# Notebook: a heavy/light antibody Fv against a PemK/MazF family toxin

The target was a type II toxin-antitoxin system toxin of the PemK/MazF family, from *Neglectibacter timonensis*; the sequence may be one domain of it. Toxins of this family typically act by cutting RNA.

Target sequence: MIDVTIQTGDMYWCDLGAGGDSDKIRKMRPVIVVKCEQNSTLAHVVPLTGNPHKPRNLRHITIMGYGLHKPSTTLIEQVCLVEKASLNGRIGSIRGTEELEQILTCLAQYFSPDAA

Starting binder, heavy and light variable domains: VH: DVQLQESGPSLVKPSQTLSLTCSVTGDSVSDELWSWIRKFPGNRLEYMGYVNPAGSTYYNPSLKSRISITRDTSKNQYYLDLNSVTTEDTATYYCANLPNGYWGQGTLVTVSA VL: DIVLTQSPATLSVTPGNSVSLSCRASQSIEQNLHWYQQKSHESPRLLIKAANTLMSGIPSRFSGSGSGTDFTLSINSVETEDFGMYFCQQVLSRPRTFGGGTKLEIK

Structure prediction before any mutation:
């Protein structure tokens, strides 16, 4: 039996439901775990998209490889909380990479007031 | 089209500080994570550290308090300072943005009396 | 630190033949291994990201495989432009480390 621990930087398929005001159509989407506590049933995740509809003034990082079938762009402004049980099908991990450091930095800056 | 170019002295005396500049064009130093890597004689590569978009740094523990990586966003440059060098620090030094595979051409720095 | 051991240290090959280069990690790094090529007087060039993802602009004769501790870079039908040094790099654990390299040379 393999003991699988979810860690920051791990990527999973996750059912995030319908976007916006659309009805409850199930929508499976790759996500990156950005915060996960051992003694919680919850994890914070950032969704990935292969669709290049990104805001012009918001830095999105594109990830290629690591088990992803195509270039996948982070949607850091859509960070959300999910049940760990909703994390299905592990894709891979960017743990230890400069990509992860950059994603976490951008996420932190997104929520921070401007210094100037 | 991102380009990186290292500059600095090719000869440094032992116990001095090795100081290098990386000039970046085609991207903003404030928007990416920028690294220094060195290649020793005998083809051994060592990851030295980085500066991230927030200005925070990571340094390889093997270099500990000898290394400093800084940046000047107004000049679009970032820098390497390596203190108290010895002949063991003789290497070709590269600046790089590794996630996108951009490297400078490298600069050979020789440490000798 | 995670040690990467590349073998062989030198590989002599006649153009047109296929080769495989090995990289072994001292502990599991999952798929978090990159392959670089460095020709004489050039900077390293990223060939393969995350064990098996071929970078844009890299010829399809290059491929990567493996996970965990054992990784292989394969070159199908080596061309004269392929001679040079090949390095693996692990990016799972800090500090990020490189293998000692394999020199690919003409036989």

Residues are numbered sequentially along each chain. Every structure and every outcome below was computed, none was measured; the effects on binding are plausible, but they remain predictions.

## The site

The modelled site had two halves. One was a helical face of the toxin rich in acid: Glu98, Glu99 and Glu101, followed by Gln102, Thr105, Cys106 and Gln109, with the basic loop residue Arg59 nearby. The other was made of loops and a strand edge: Met64 to Gly67, with Tyr66 the most exposed to the binder, then Arg90 and the stretch from Ser93 to Thr97.

In the starting pose the heavy chain covered the helical face. In CDR-H1, Glu32 paired with the toxin's Arg59 and Leu33 lay against Glu98 and Glu101. In CDR-H2, Tyr50 and Asn52 hydrogen-bonded to Glu101. In CDR-H3, Leu98 and Pro99 covered Glu98. The light chain covered the loops, where its Glu30 met Arg90 and Arg95, and its Lys49 sat between Tyr66 and Glu99.

Each variant was compared with the reference, meaning the best design so far.

## Light chain: aspartate in place of Glu30

Glu30, in CDR-L1, formed salt bridges with the toxin's Arg90 and Arg95. The mutation kept the negative charge but shortened the side chain by one carbon.

Relative to the reference, aspartate seemed to disfavor complex formation with the target, by prediction. The reference stayed as it was.

No reliable pose was obtained for this variant, so its contacts could not be read. A likely reason is reach: the shorter acid may not have met the two arginines as well.

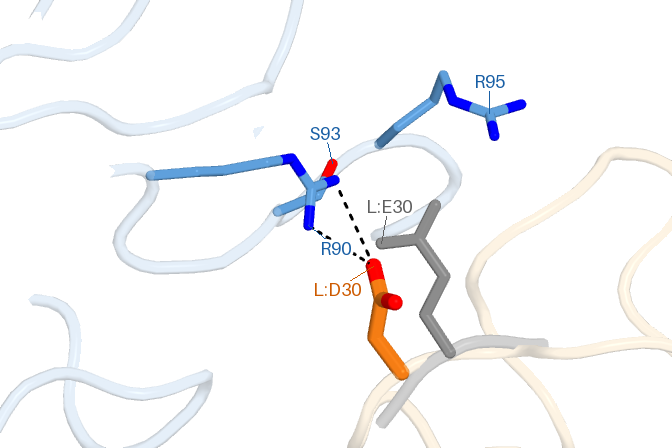
Light chain Glu30 (gray) and its aspartate replacement (orange), with the target's Arg90, Ser93 and Arg95 in blue. Only one of the repeated predictions is pictured each time, with dashes for its possible hydrogen bonds; some don't hold up in repeat predictions, and the text doesn't count them.

## Light chain: valine in place of His34

His34, also in CDR-L1, made only a slight contact with the toxin's Tyr66. Valine replaced its polar aromatic ring with a small, greasy side chain.

Predicted affinity for the valine variant went down, and the mutation was not carried forward.

Again the model gave no pose worth trusting. So slight a contact does not explain the loss; the ring may have mattered to the shape of the light chain itself, but that is a guess.

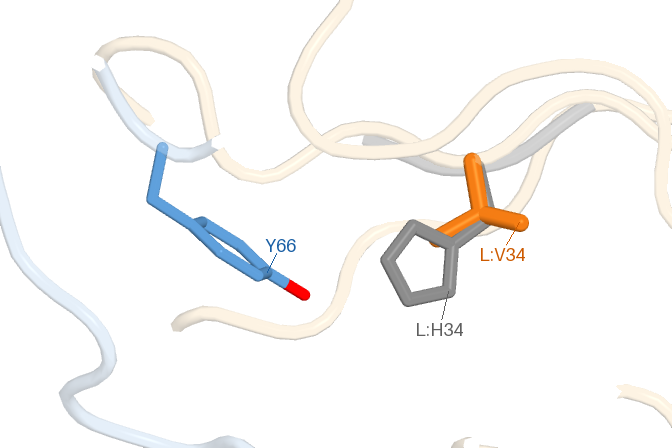
Light chain His34 and its valine replacement, with the target's Tyr66.

## Heavy chain: methionine in place of Leu33

Leu33, in CDR-H1, lay against Glu98 and Glu101 on the toxin's helix. Methionine is also nonpolar, but longer and more flexible.

Record — substitution set: methionine for heavy Leu33; computed standing against the reference: outperformed it. This variant became the new reference.

Met33 kept both glutamate contacts and added Gln102, while heavy Tyr50 now also rested against Glu98. The likely reason is the extra length, which let a nonpolar side chain cover more of the helix.

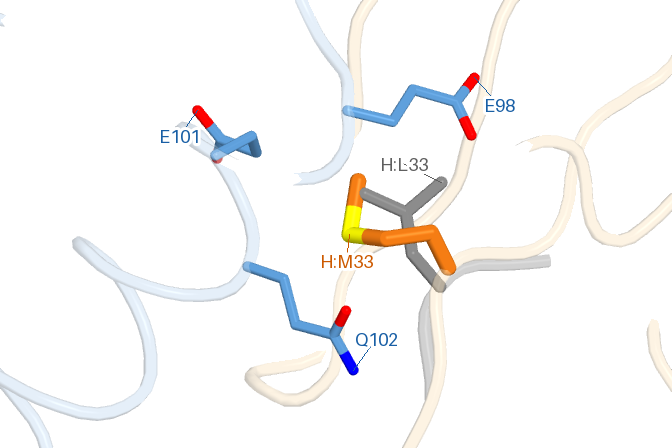
Heavy chain Leu33 and its methionine replacement, with the target's Glu98, Glu101 and Gln102.

## Light chain: glutamine in place of Asn32

Asn32, in CDR-L1, lay against the toxin's Tyr66, and its side chain hydrogen-bonded to the backbone of Ser93 and Arg95. Glutamine carries the same amide on a side chain one carbon longer.

The entry for the glutamine variant listed its predicted effect on binding as favorable, and it became the reference.

Gln32 kept the hydrogen bonds to the backbone of Ser93 and Arg95 but lost the contact with Tyr66. Elsewhere, heavy Tyr50 left Glu98, heavy Asn52 lost its hydrogen bond to Thr105, and light Glu30 kept Arg95 but not Arg90. This contact list does not explain the gain; it shows only that the longer amide still suited the exposed backbone.

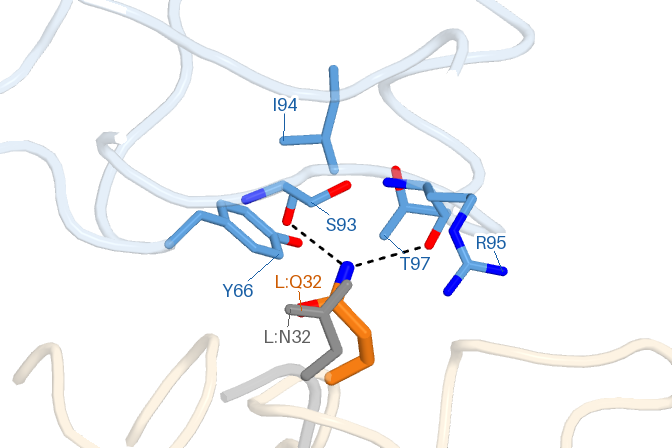
Light chain Asn32 and its glutamine replacement, with the target's Tyr66, Ser93, Ile94, Arg95 and Thr97.

## Light chain: methionine in place of Gln32

The same position was changed again. Gln32 held the backbone of the toxin's Ser93 and Arg95 through its side chain; methionine is of similar length but has no amide.

Relative to the reference, methionine seemed to disfavor complex formation in the model. Gln32 was kept.

Met32 lay against Tyr66 and Ile94 instead, and heavy Tyr50, heavy Asn52 and light Tyr-facing neighbors aside, light Arg96 gained a contact with Thr97. The likely reason for the loss is that nonpolar contact did not make up for the missing hydrogen bonds.

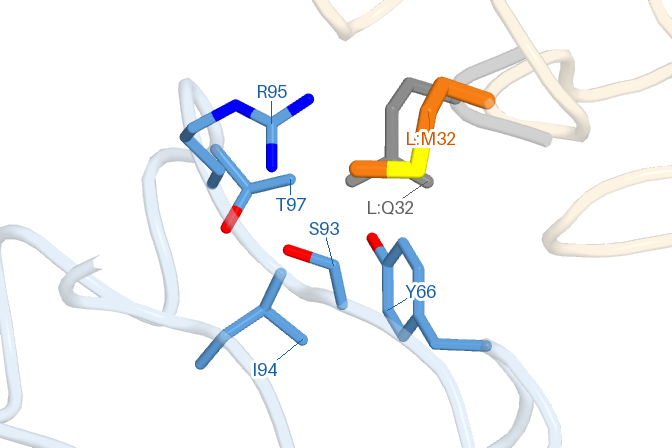
Light chain Gln32 and its methionine replacement, with the target's Tyr66, Ser93, Ile94, Arg95 and Thr97.

## Light chain: leucine in place of Gln31

Gln31, next door in CDR-L1, had no steady contact with the toxin. The mutation exchanged its polar amide for a nonpolar side chain.

Predicted affinity for the leucine variant went up, and it became the reference.

Leu31 now rested against the toxin's Tyr66. The inference is simple: a nonpolar side chain suited the aromatic ring, at a position where the amide had been doing no visible work.

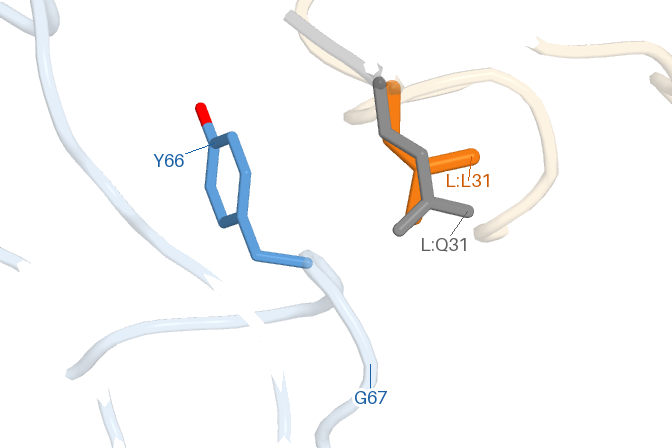
Light chain Gln31 and its leucine replacement, with the target's Tyr66 and Gly67.

## Light chain: leucine in place of Glu30

Glu30 still formed its salt bridge with the toxin's Arg95. Leucine is of comparable size but has no charge.

Record — substitution set: leucine for light Glu30; predicted standing against the reference: underperformed it. Glu30 was retained.

Leu30 only grazed Arg95, although light Gln32 gained a contact with Thr97. The likely reason is the lost charge opposite an arginine. With the earlier aspartate result, it suggests that this position needed both the acid and its length.

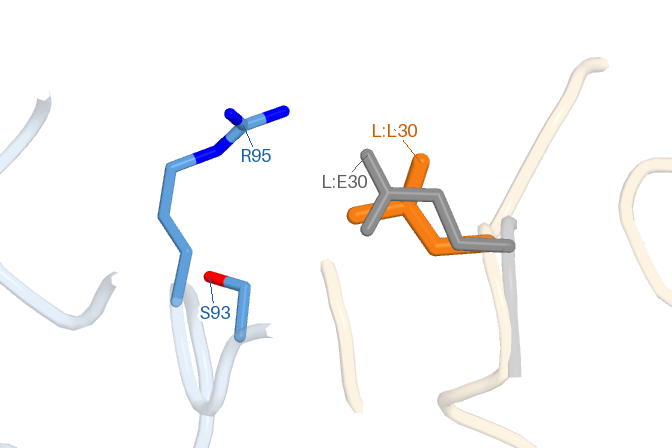
Light chain Glu30 and its leucine replacement, with the target's Ser93 and Arg95.

## Light chain: valine in place of Arg94

Arg94, in CDR-L3, made only a marginal contact with the toxin's Glu101 in the reference, though the two had formed a salt bridge in the starting pose. Valine is shorter and uncharged.

The entry for the valine variant listed its computed effect on binding as unfavorable, and the reference was unchanged.

Val94 had no steady contact. Heavy Tyr50 lost its hydrogen bond to Glu101, while heavy Asn52 regained one to Thr105 and light Glu30 regained Arg90. Those changes point both ways; the likeliest cost was removing a positive charge near an acidic face.

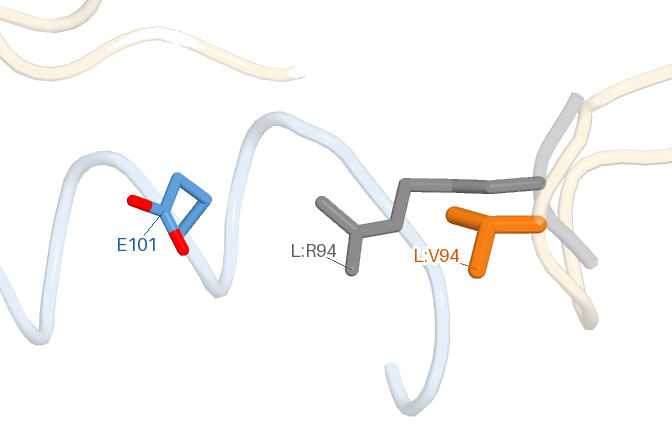
Light chain Arg94 and its valine replacement, with the target's Glu101.

## Heavy chain: leucine in place of Met33

This mutation restored the starting residue at heavy position 33, now among the light-chain changes already carried. Met33 lay against the toxin's Glu98, Glu101 and Gln102.

Relative to the reference, the return to leucine seemed to disfavor complex formation, again by prediction. Met33 stayed.

Leu33 touched the same three residues, so the direct contacts do not account for the loss. The differences lay nearby: heavy Asp27 lost its salt bridge with Arg59, heavy Tyr50 its hydrogen bond to Glu101, and heavy Pro53 its backbone hydrogen bond to Gln109. The longer side chain may have helped hold the heavy chain in place.

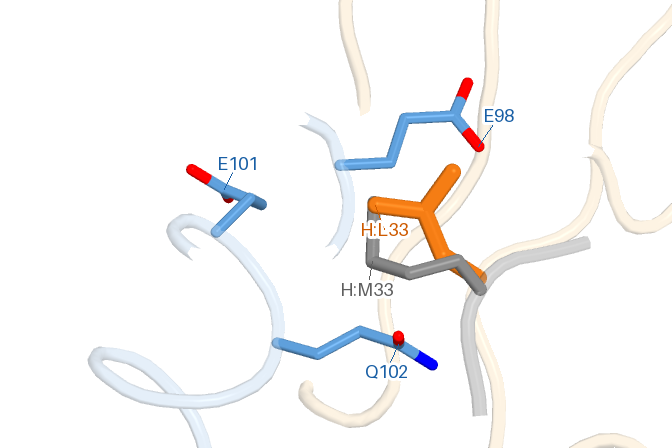
Heavy chain Met33 and its leucine replacement, with the target's Glu98, Glu101 and Gln102.

## Heavy chain: tyrosine in place of Leu98, with light chain threonine in place of Lys49

Two mutations came together. Heavy Leu98, in CDR-H3, lay against the toxin's Glu98. Light Lys49, a framework residue, rested on Tyr66 and formed a salt bridge with Glu99.

Predicted affinity for the double variant went down by a large margin, and neither mutation was carried forward.

No dependable pose emerged. Threonine could not replace lysine's charge opposite Glu99, and tyrosine was a bulkier, more polar fit than leucine, but nothing here separates the two effects.

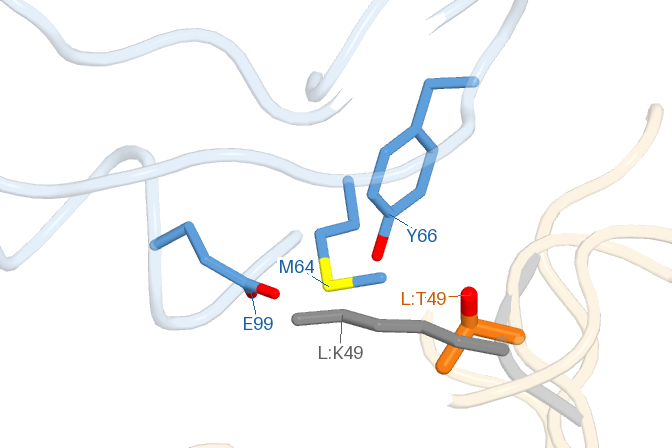
Light chain Lys49 and its threonine replacement, the variant laid onto the earlier design's pose, with the target's Met64, Tyr66 and Glu99.

## Light chain: tyrosine in place of Arg96

Arg96, in CDR-L3, hydrogen-bonded through its side chain to the backbone of the toxin's Gly96. Tyrosine swapped a charged, flexible side chain for an aromatic one that could still hydrogen-bond.

Record — substitution set: tyrosine for light Arg96; modelled standing against the reference: outperformed it. It became the reference.

Tyr96 kept the hydrogen bond to Gly96 and also lay against Glu98. Heavy Tyr50 regained contact with Glu98, and light Gln32 touched Thr97. A likely reason is that the aromatic ring added contact surface without giving up the polar one.

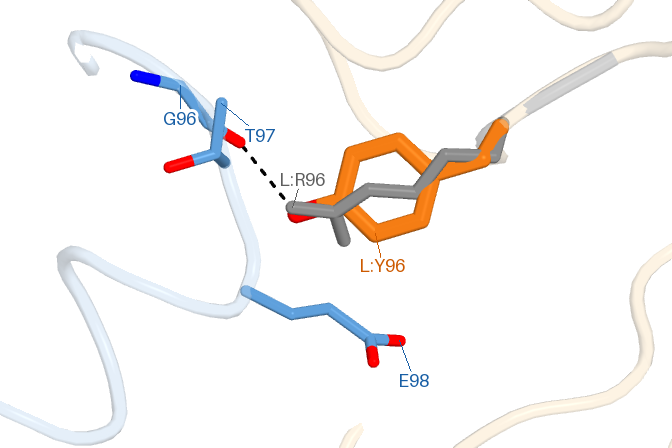
Light chain Arg96 and its tyrosine replacement, with the target's Gly96, Thr97 and Glu98.

## Heavy chain: valine in place of Pro99

Pro99, in CDR-H3, lay against the toxin's Glu98 and Glu99. Valine is also nonpolar, but branched and without proline's ring.

The entry for the valine variant listed its predicted effect on binding as strongly unfavorable. Pro99 stayed in the reference.

The model settled on no convincing pose, so the contacts do not explain the size of the drop. A branched nonpolar side chain offered nothing polar to two neighboring glutamates, which may be part of it.

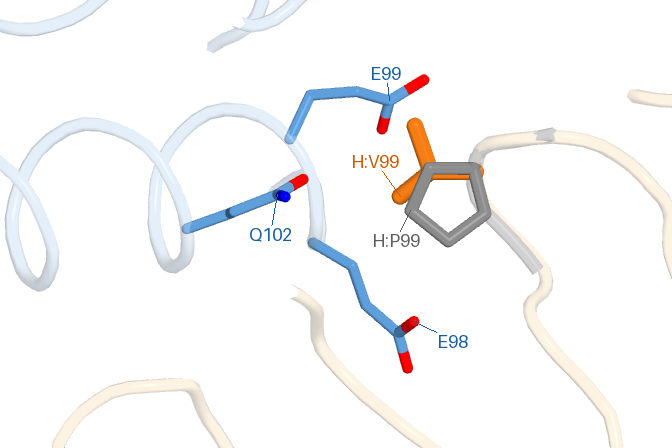
Heavy chain Pro99 and its valine replacement, the variant laid onto the earlier design's pose, with the target's Glu98, Glu99 and Gln102.

## Heavy chain: leucine in place of Glu32, with serine in place of Pro99

Two heavy-chain mutations came together. Glu32, in CDR-H1, hydrogen-bonded to the toxin's Gln102; its starting salt bridge with Arg59 was no longer present. Pro99 again lay against Glu98 and Glu99.

Relative to the reference, the pair seemed to favor complex formation with the target, as computed. Both mutations were carried forward.

Leu32 made only slight contact with Arg59 and Gln102. Ser99 kept both glutamate contacts and added a backbone hydrogen bond to Glu98. Light Arg94 regained its salt bridge with Glu101, while heavy Tyr50 lost Glu98. Small, polar serine plausibly suited the acidic helix, but the credit cannot be divided between the two mutations.

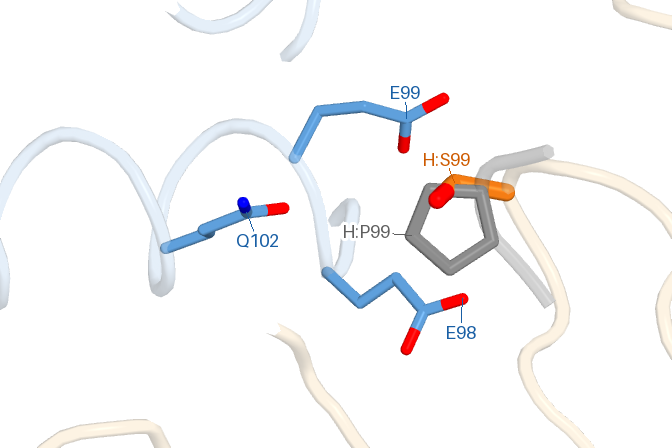
Heavy chain Pro99 and its serine replacement, with the target's Glu98, Glu99 and Gln102.

## Heavy chain: isoleucine in place of Pro53

Pro53, in CDR-H2, lay against the toxin's Thr105 and Cys106, and its backbone hydrogen-bonded to Gln109. Isoleucine is nonpolar too, but larger.

Predicted affinity for the isoleucine variant stayed about the same, and the reference kept Pro53.

Ile53 held Thr105 and Cys106 and added Gln102, but the hydrogen bond to Gln109 was gone. The gain and the loss may roughly have cancelled.

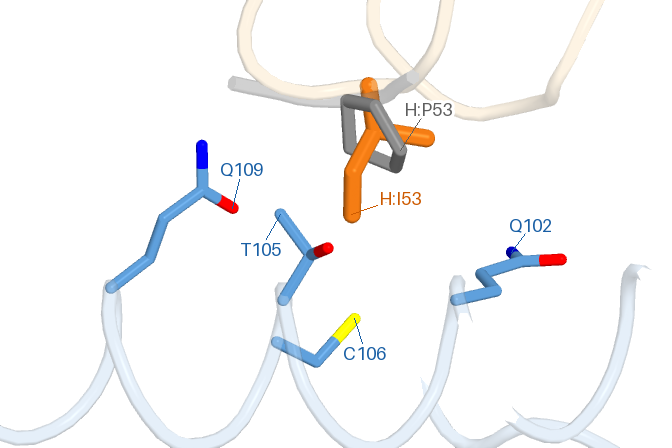
Heavy chain Pro53 and its isoleucine replacement, with the target's Gln102, Thr105, Cys106 and Gln109.

## Light chain: isoleucine in place of Leu92

Leu92, in CDR-L3, lay against the toxin's Arg95. Isoleucine has the same size and polarity, with its branch in a different place.

Record — substitution set: isoleucine for light Leu92; predicted standing against the reference: roughly matched it. Leu92 was kept.

Ile92 made the same contact with Arg95, as expected for so similar a side chain.

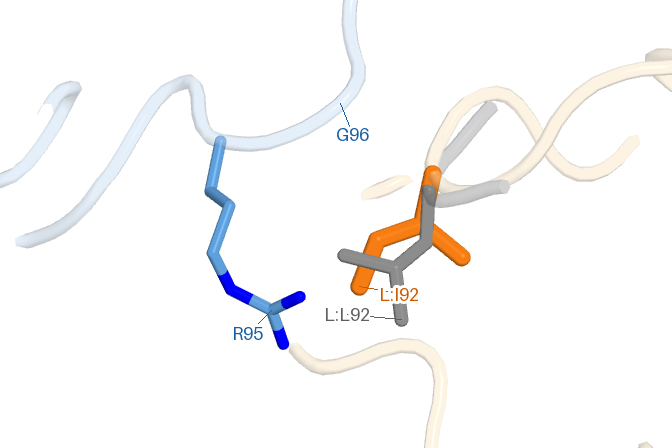
Light chain Leu92 and its isoleucine replacement, with the target's Arg95 and Gly96.

## Heavy chain: arginine in place of Asp31

Asp31, in CDR-H1, formed a salt bridge with the toxin's Arg59, and its backbone hydrogen-bonded to Gln102. Arginine reversed the charge.

The entry for the arginine variant listed its predicted effect on binding as close to null, and Asp31 remained.

The salt bridge was lost, while the backbone hydrogen bond to Gln102 survived. Placing a positive charge near Arg59 would be expected to cost something, and the contacts do not show what offset it.

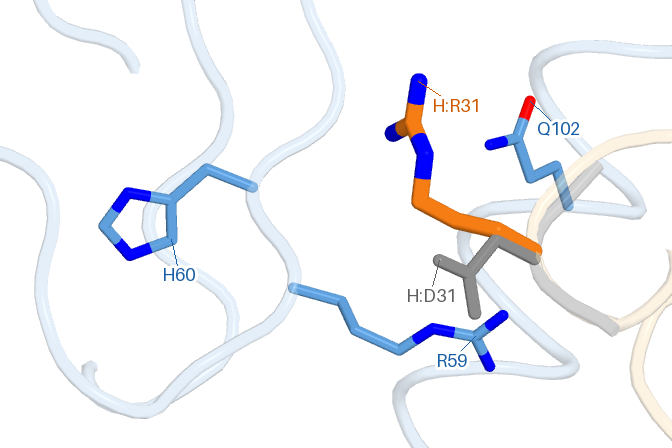
Heavy chain Asp31 and its arginine replacement, with the target's Arg59, His60 and Gln102.

## The resulting design

The best design overall was the variant with heavy Leu32 and Ser99. It also carried heavy Met33 and light Leu31, Gln32 and Tyr96, and its predicted binding was far better than that of the starting design.

Final binder, heavy and light variable domains: VH: DVQLQESGPSLVKPSQTLSLTCSVTGDSVSDLMWSWIRKFPGNRLEYMGYVNPAGSTYYNPSLKSRISITRDTSKNQYYLDLNSVTTEDTATYYCANLSNGYWGQGTLVTVSA VL: DIVLTQSPATLSVTPGNSVSLSCRASQSIELQLHWYQQKSHESPRLLIKAANTLMSGIPSRFSGSGSGTDFTLSINSVETEDFGMYFCQQVLSRPYTFGGGTKLEIK

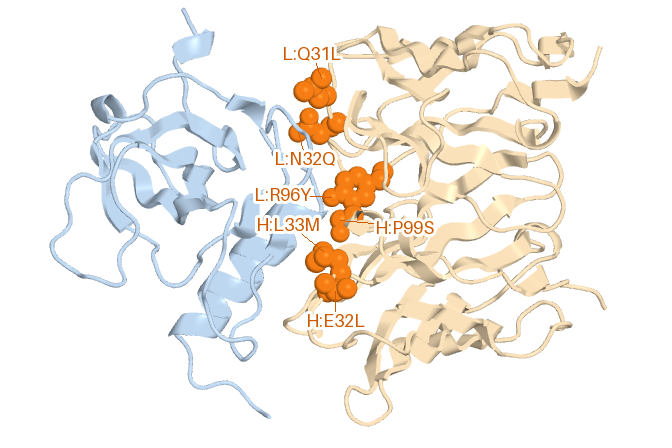
The whole final complex, target pale blue and binder pale orange, with the side chains that differ from the start as orange spheres.

## What this target wants from a binder

The predictions favored matching each half of the site with its own chemistry. Against the acidic helix, heavy position 33 wanted a long nonpolar side chain: methionine ranked above leucine in both comparisons. Position 99 tolerated serine, at least alongside Leu32, whereas valine was costly. Light Arg94 was worth keeping near Glu101, even when its modelled contact was slight.

Against the loops, light position 30 wanted a full-length acid for Arg95; shortening it or removing its charge both ranked worse. Position 32 wanted a long amide that reached the backbone of Ser93 and Arg95, with glutamine ahead of both asparagine and methionine. Position 31 favored a nonpolar side chain against Tyr66, and position 96 favored tyrosine over arginine beside Gly96. His34 was better left alone than changed to valine, for reasons the contacts did not show.

Some positions were forgiving: heavy 53 and light 92 accepted isoleucine, and heavy 31 accepted even a reversed charge, all with little predicted change. The predictions advised against changing heavy Leu98 to tyrosine and light Lys49 to threonine together, though which of the two did the harm remains unknown.